The target is a bacterial 5-dehydro-4-deoxyglucarate dehydratase.

Target sequence: MSTSNICKNWKGVFGFPITPMKKDLTVDLDGLARNVAEMVKHPFCALVAAGGTGELYSLSVDEIADVTRVTVEAAGGKMDVVAGTGYNAAMGAEIARRAEKAGAACILALPPYYINAPEEGLFAYYEAIGSASGLPLMLYSRDWAVFSANQVARLAARVPTLAGWKDGQGDARKYQRIMQEVGDRLAWFGGIGDDCVPPYFAIGVQAYTSSISNIAPKLSLALAEAGMARDFPKLDALMKKYVHPLYAIRERVRGYEVSVMKDAMGMLGMAGGPVRPPLENTRPKDLEDTRALMEVYRDVL

Starting binder: MSIEERLEELREEAEEFKEKIEEGEDDPSYSNEKAYADYQELYEMFFELLADSDLSEDDMDEAVEIFSEVLMAYRSFRYYN

All structures and binding outcomes here are computed predictions, untested by experiment.

Q: What does D61L, in the binder's third helix, do?

A: Predicted affinity increases greatly. The aspartate only grazed target Q176, whereas leucine rests against target R173, probably because a nonpolar side chain suits the hydrocarbon stem of that arginine. This design becomes the incumbent, the best so far and the basis for the next step.

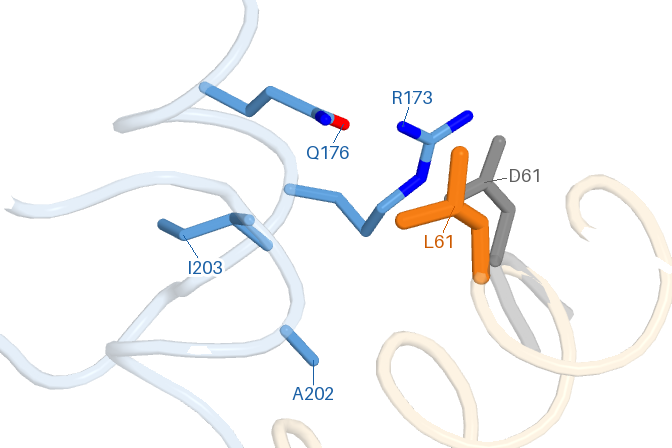
D61L is shown with the old side chain in gray, the new one in orange and target R173, Q176, A202 and I203 in blue. Here and below, any dashes link polar atoms that lie close in one sampled model; the text goes by what most predictions agree on, which may be fewer bonds.

Q: How do F46M and F47Y fare together in the binder's second helix?

A: The pair is predicted to be harmful and is dropped. Methionine loses the contact F46 had with target P199. Tyrosine keeps most of the neighbors of F47, but loses target F232 and brings a hydroxyl to a largely nonpolar patch. Either replacement could be responsible.

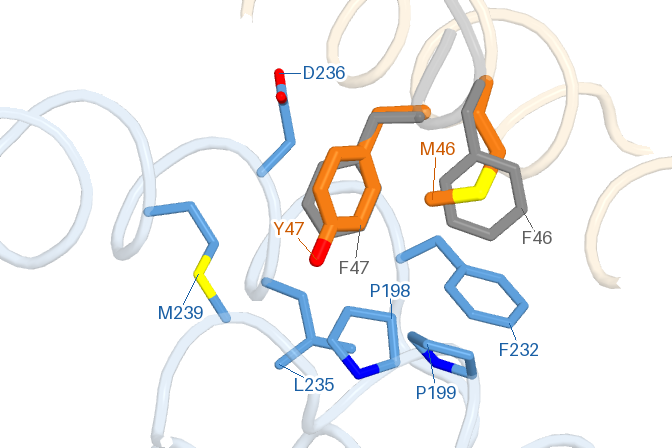
F46M and F47Y are shown with target P198, P199, F232, L235, D236 and M239.

Q: What follows from R75Q in helix 3?

A: It is predicted to be neutral, so the incumbent stays. Arginine hydrogen-bonded to the backbone of target G168 and lay against target I192, while glutamine only brushes that area. The charge and that hydrogen bond therefore seem dispensable.

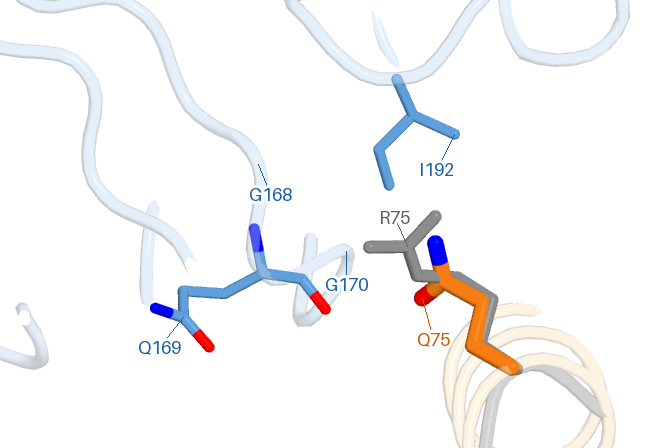
R75Q is shown with target G168, Q169, G170 and I192.

Q: And R78H, one turn further along?

A: The modelled interaction gets weaker, and arginine is retained. It held target E251 through a salt bridge, packing and a hydrogen bond to the backbone. Histidine, shorter and usually uncharged, hardly reaches E251, which plausibly explains the loss.

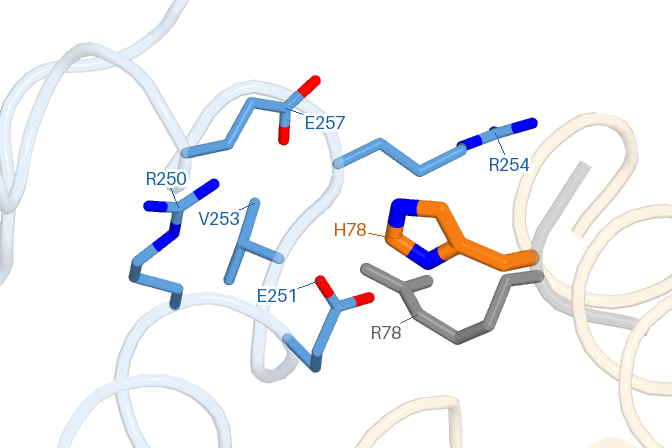
R78H is shown with target R250, E251, V253 and R254.

Q: What happens with L50K in helix 2 and Y74K in helix 3?

A: Predicted affinity decreases sharply, and neither is kept. Binder K50 still touches target F232, and binder K74 trades tyrosine's hydrogen bond and packing with target E251 for a salt bridge. The contacts alone do not explain so large a drop, though placing a charge against an aromatic patch or removing the tyrosine ring may be costly.

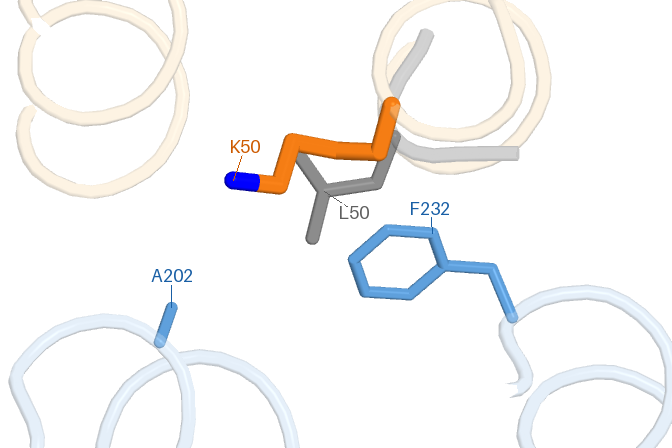
L50K is shown with target A202 and F232.

Q: How does R75N compare with the incumbent?

A: This replacement is predicted to be strongly deleterious and is discarded. Asparagine loses the hydrogen bond to target G168 and scarcely meets target I192. Nearby, binder L71 leaves target G170, and binder Y74 loses its hydrogen bond to target E251. Since glutamine was tolerated, side-chain length may matter more here than charge.

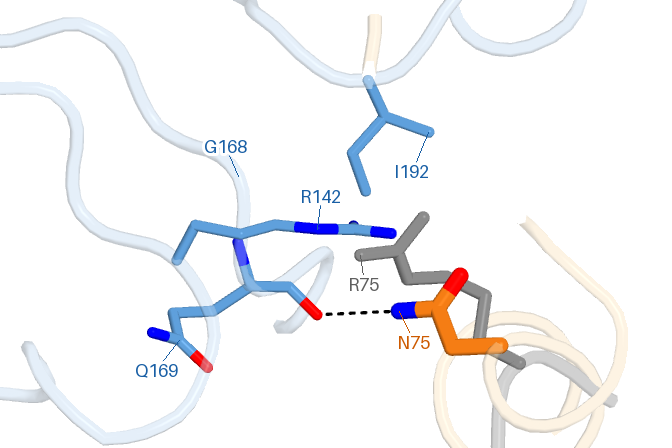
R75N is shown with target R142, G168, Q169 and I192.

Q: What is the effect of Y43R in helix 2?

A: The modelled interaction gets much weaker, so the incumbent stands. Tyrosine lay against target D195 and H244 and hydrogen-bonded to the D195 backbone. Arginine keeps H244 but gives up D195, forming a salt bridge with target D236. Binder N32 and E33 also lose target R252, and the new bridge apparently cannot make up for these losses.

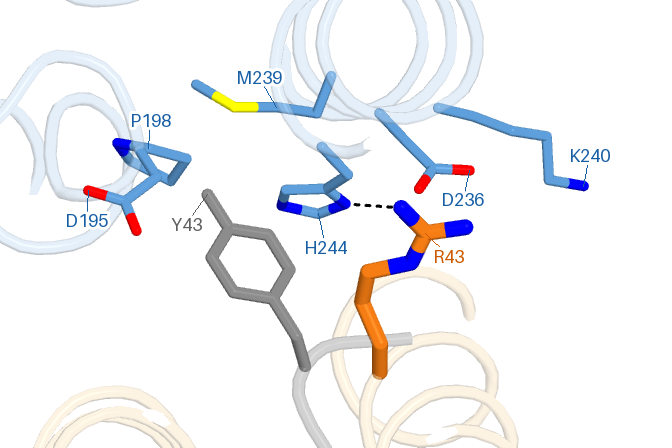
Y43R is shown with target D195, P198, D236 and H244.

Q: What about E65D in helix 3 with N81W at the binder's C-terminus?

A: Together they are predicted to be very harmful, and both are set aside. The shorter aspartate loses glutamate's salt bridge to target R177 and sits near the like charge of target D171. With tryptophan at position 81, the backbone hydrogen bond to target R254 disappears. This step cannot separate the two effects.

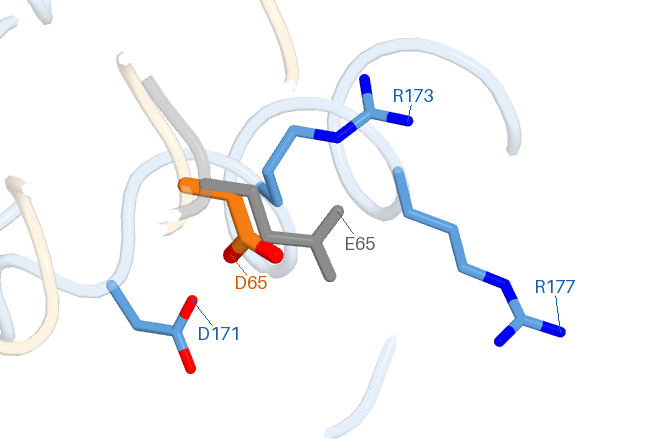
E65D is shown with target D171, R173 and R177.

Q: Where does combining Y36D and F47Y in helix 2 lead?

A: Predicted affinity decreases steeply, leaving the incumbent in place. Binder Y36 hydrogen-bonded to target H244 and covered target Y247, A248 and E251, whereas aspartate makes no lasting contact. Binder Y47 loses target P198, L235 and M239 and picks up P233. Lost packing at either site could contribute.

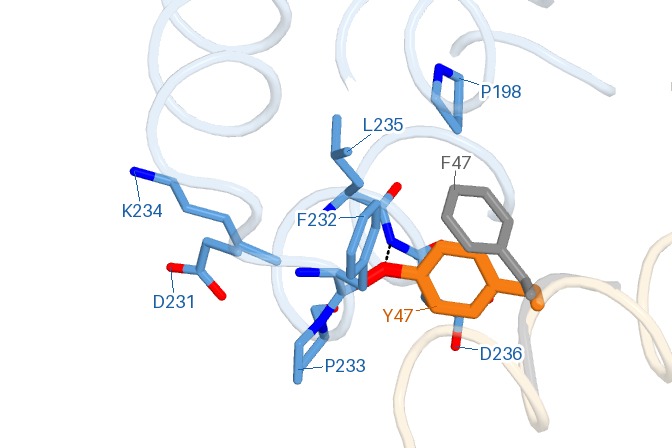
F47Y is shown with target P198, F232, P233, L235 and D236.

Q: What do N32H and E44D, also in helix 2, bring?

A: They are predicted to be deleterious and are not carried forward. Histidine touches target A248 but gives up asparagine's packing on target R252 and its hydrogen bond to that residue's backbone. Aspartate forms a salt bridge with target K240, which glutamate simply touched, but it also approaches target D236, where repulsion may offset the gain.

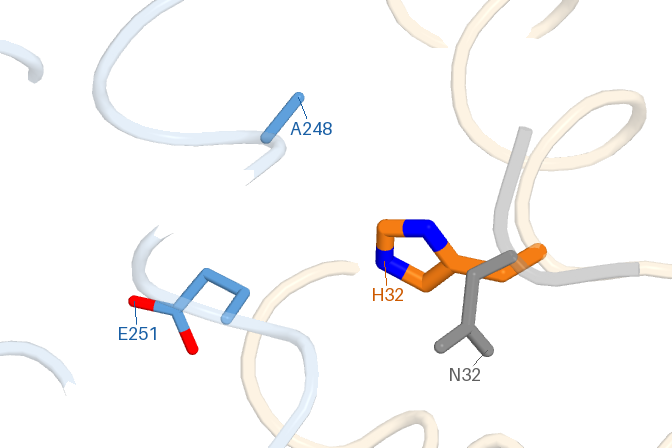
N32H is shown with target A248 and E251, with the old binder laid onto the new pose.

Q: How does the design respond to R78M?

A: The modelled interaction gets far weaker, so R78 stays. Methionine still lies against target E251, but cannot supply the salt bridge or the hydrogen bond to its backbone. Taken with the histidine result, this suggests that the site needs arginine's charged, hydrogen-bonding tip.

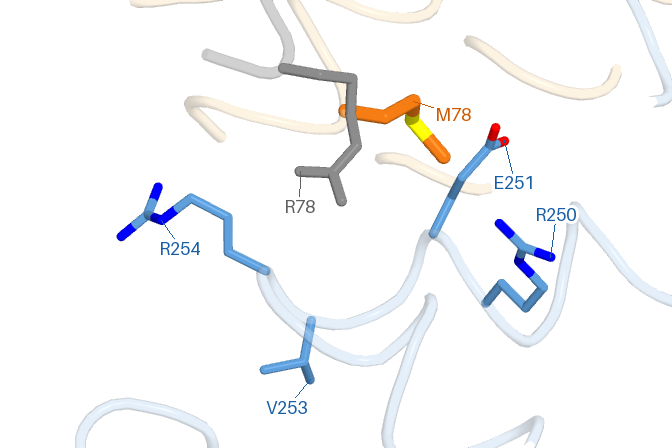
R78M is shown with target R250, E251, V253 and R254.

Q: What comes of E57K and Y79L, at opposite ends of helix 3?

A: Predicted affinity decreases, and the pair is dropped. Reversing the charge at position 57 removes the salt bridge to target R230. Position 79 only skims the target as either tyrosine or leucine. The lost bridge is a plausible cause, although neither replacement is tested alone.

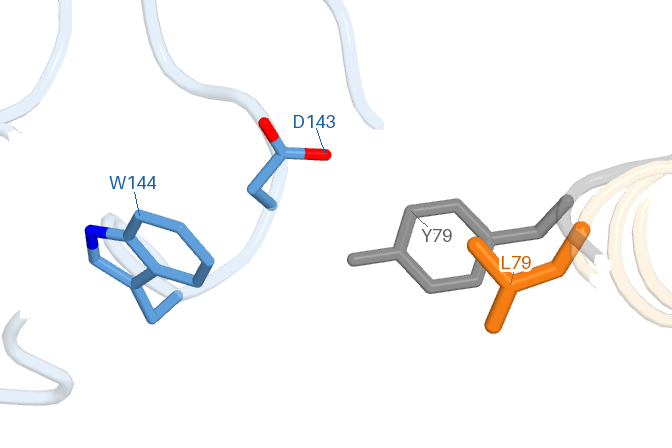
Y79L is shown with target D143 and W144.

Q: What does Q40A do in helix 2?

A: It is predicted to be harmless but brings no clear gain, so the incumbent is unchanged. Alanine touches target H244 as glutamine did, which suggests that the amide contributes little.

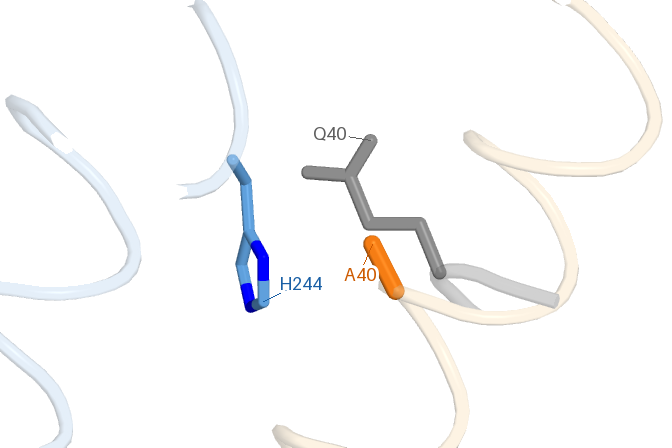
Q40A is shown with target H244.

Q: How do Y43K and F47M fare, a turn apart in helix 2?

A: The pair is predicted to be beneficial and gives a new incumbent. Lysine stays against target H244 and exchanges tyrosine's contacts with target D195 for a salt bridge to it. Methionine keeps target P198, L235 and D236 while losing F232 and M239. Arginine at position 43 had abandoned D195, so where the charge lands may matter, but the credit here belongs to the pair.

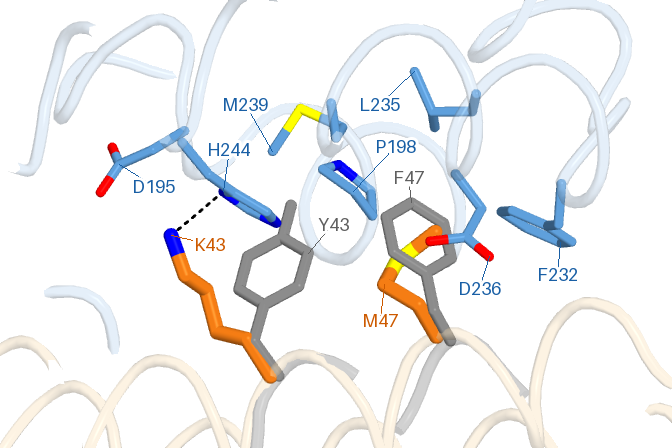
Y43K and F47M are shown with target D195, P198, L235, D236 and H244.

Q: What happens with E33P in helix 2 and N81D at the C-terminus?

A: The modelled interaction gets weaker, and neither is adopted. Proline loses glutamate's contact with target R252, as does the neighboring binder N32, perhaps because proline constrains the local backbone. Aspartate at position 81 lacks the backbone hydrogen bond to target R254, despite a charge that might attract it.

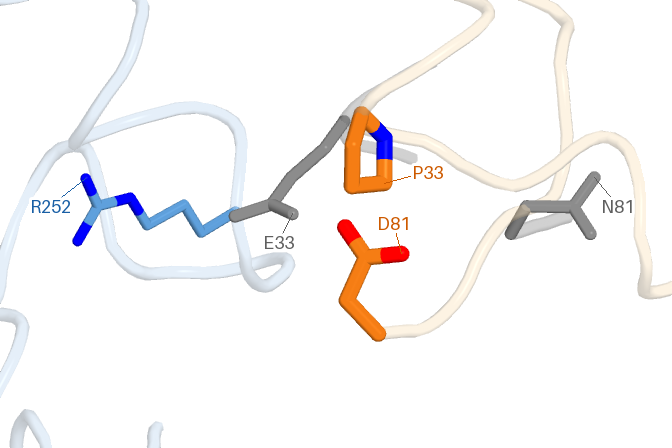
E33P and N81D are shown with target R252, with the old binder laid onto the new pose.

Q: What follows from Q40L in helix 2 and L71F in helix 3?

A: Predicted affinity increases, and both join the incumbent. Leucine keeps glutamine's contact with target H244. Phenylalanine retains target G170 and C196 and also reaches I192, while binder Y36 and Y39 gain hydrogen bonds to target D195. Fuller nonpolar packing is a reasonable explanation, though each replacement's share is unknown.

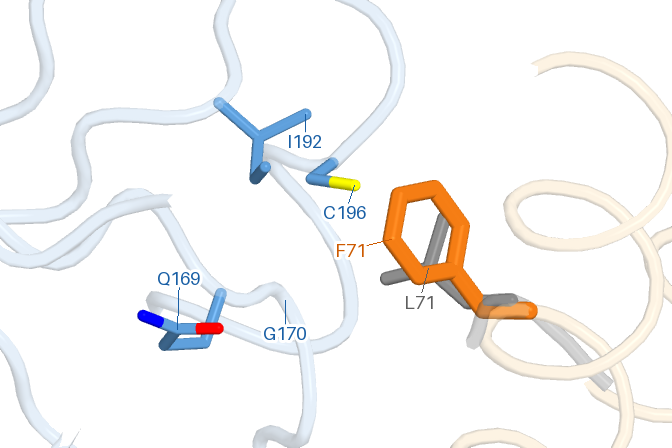
L71F is shown with target Q169, G170, I192 and C196.

The best design overall carries Q40L, Y43K, F47M, D61L and L71F, and its modelled interaction is much stronger than that of the starting binder.

Final binder: MSIEERLEELREEAEEFKEKIEEGEDDPSYSNEKAYADYLELKEMFMELLADSDLSEDDMLEAVEIFSEVFMAYRSFRYYN

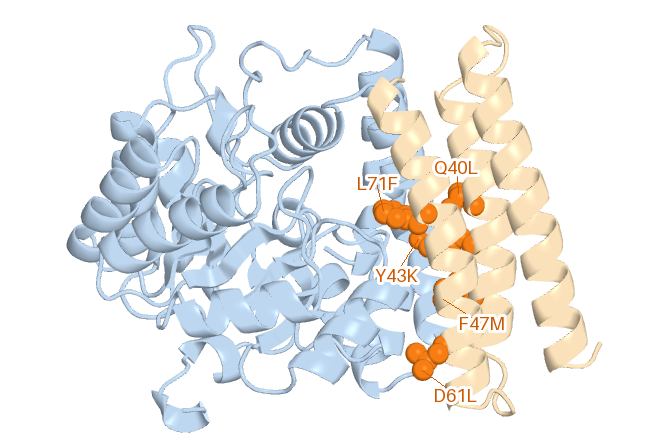
The final complex is shown with the target in pale blue, the binder in pale orange and the side chains that differ from the start as orange spheres.

For this target, the predictions favor two binder helices that combine nonpolar packing with well-placed charges. On helix 3, the clearest preferences are leucine at 61, against target R173, and arginine at 78, paired with target E251. Position 75 accepts arginine or glutamine. On helix 2, lysine at 43 facing target D195 is favored together with methionine at 47 on the patch around target P198 and L235. Leucine at 40 by target H244 and phenylalanine at 71 by target I192 are likewise favored as a pair.

With less certainty, because they were changed only in pairs, the predictions favor keeping binder aromatics at 36, 46 and 74, leucine at 50, and glutamates at 57 and 65 facing target arginines. The same goes for binder N32 and E33 by target R252, and binder N81 by target R254. They disfavor arginine at 43, asparagine at 75, and histidine or methionine at 78, and both designs with tyrosine at 47 lose predicted affinity. A new salt bridge is not enough by itself, since several appear in designs whose modelled interaction gets weaker.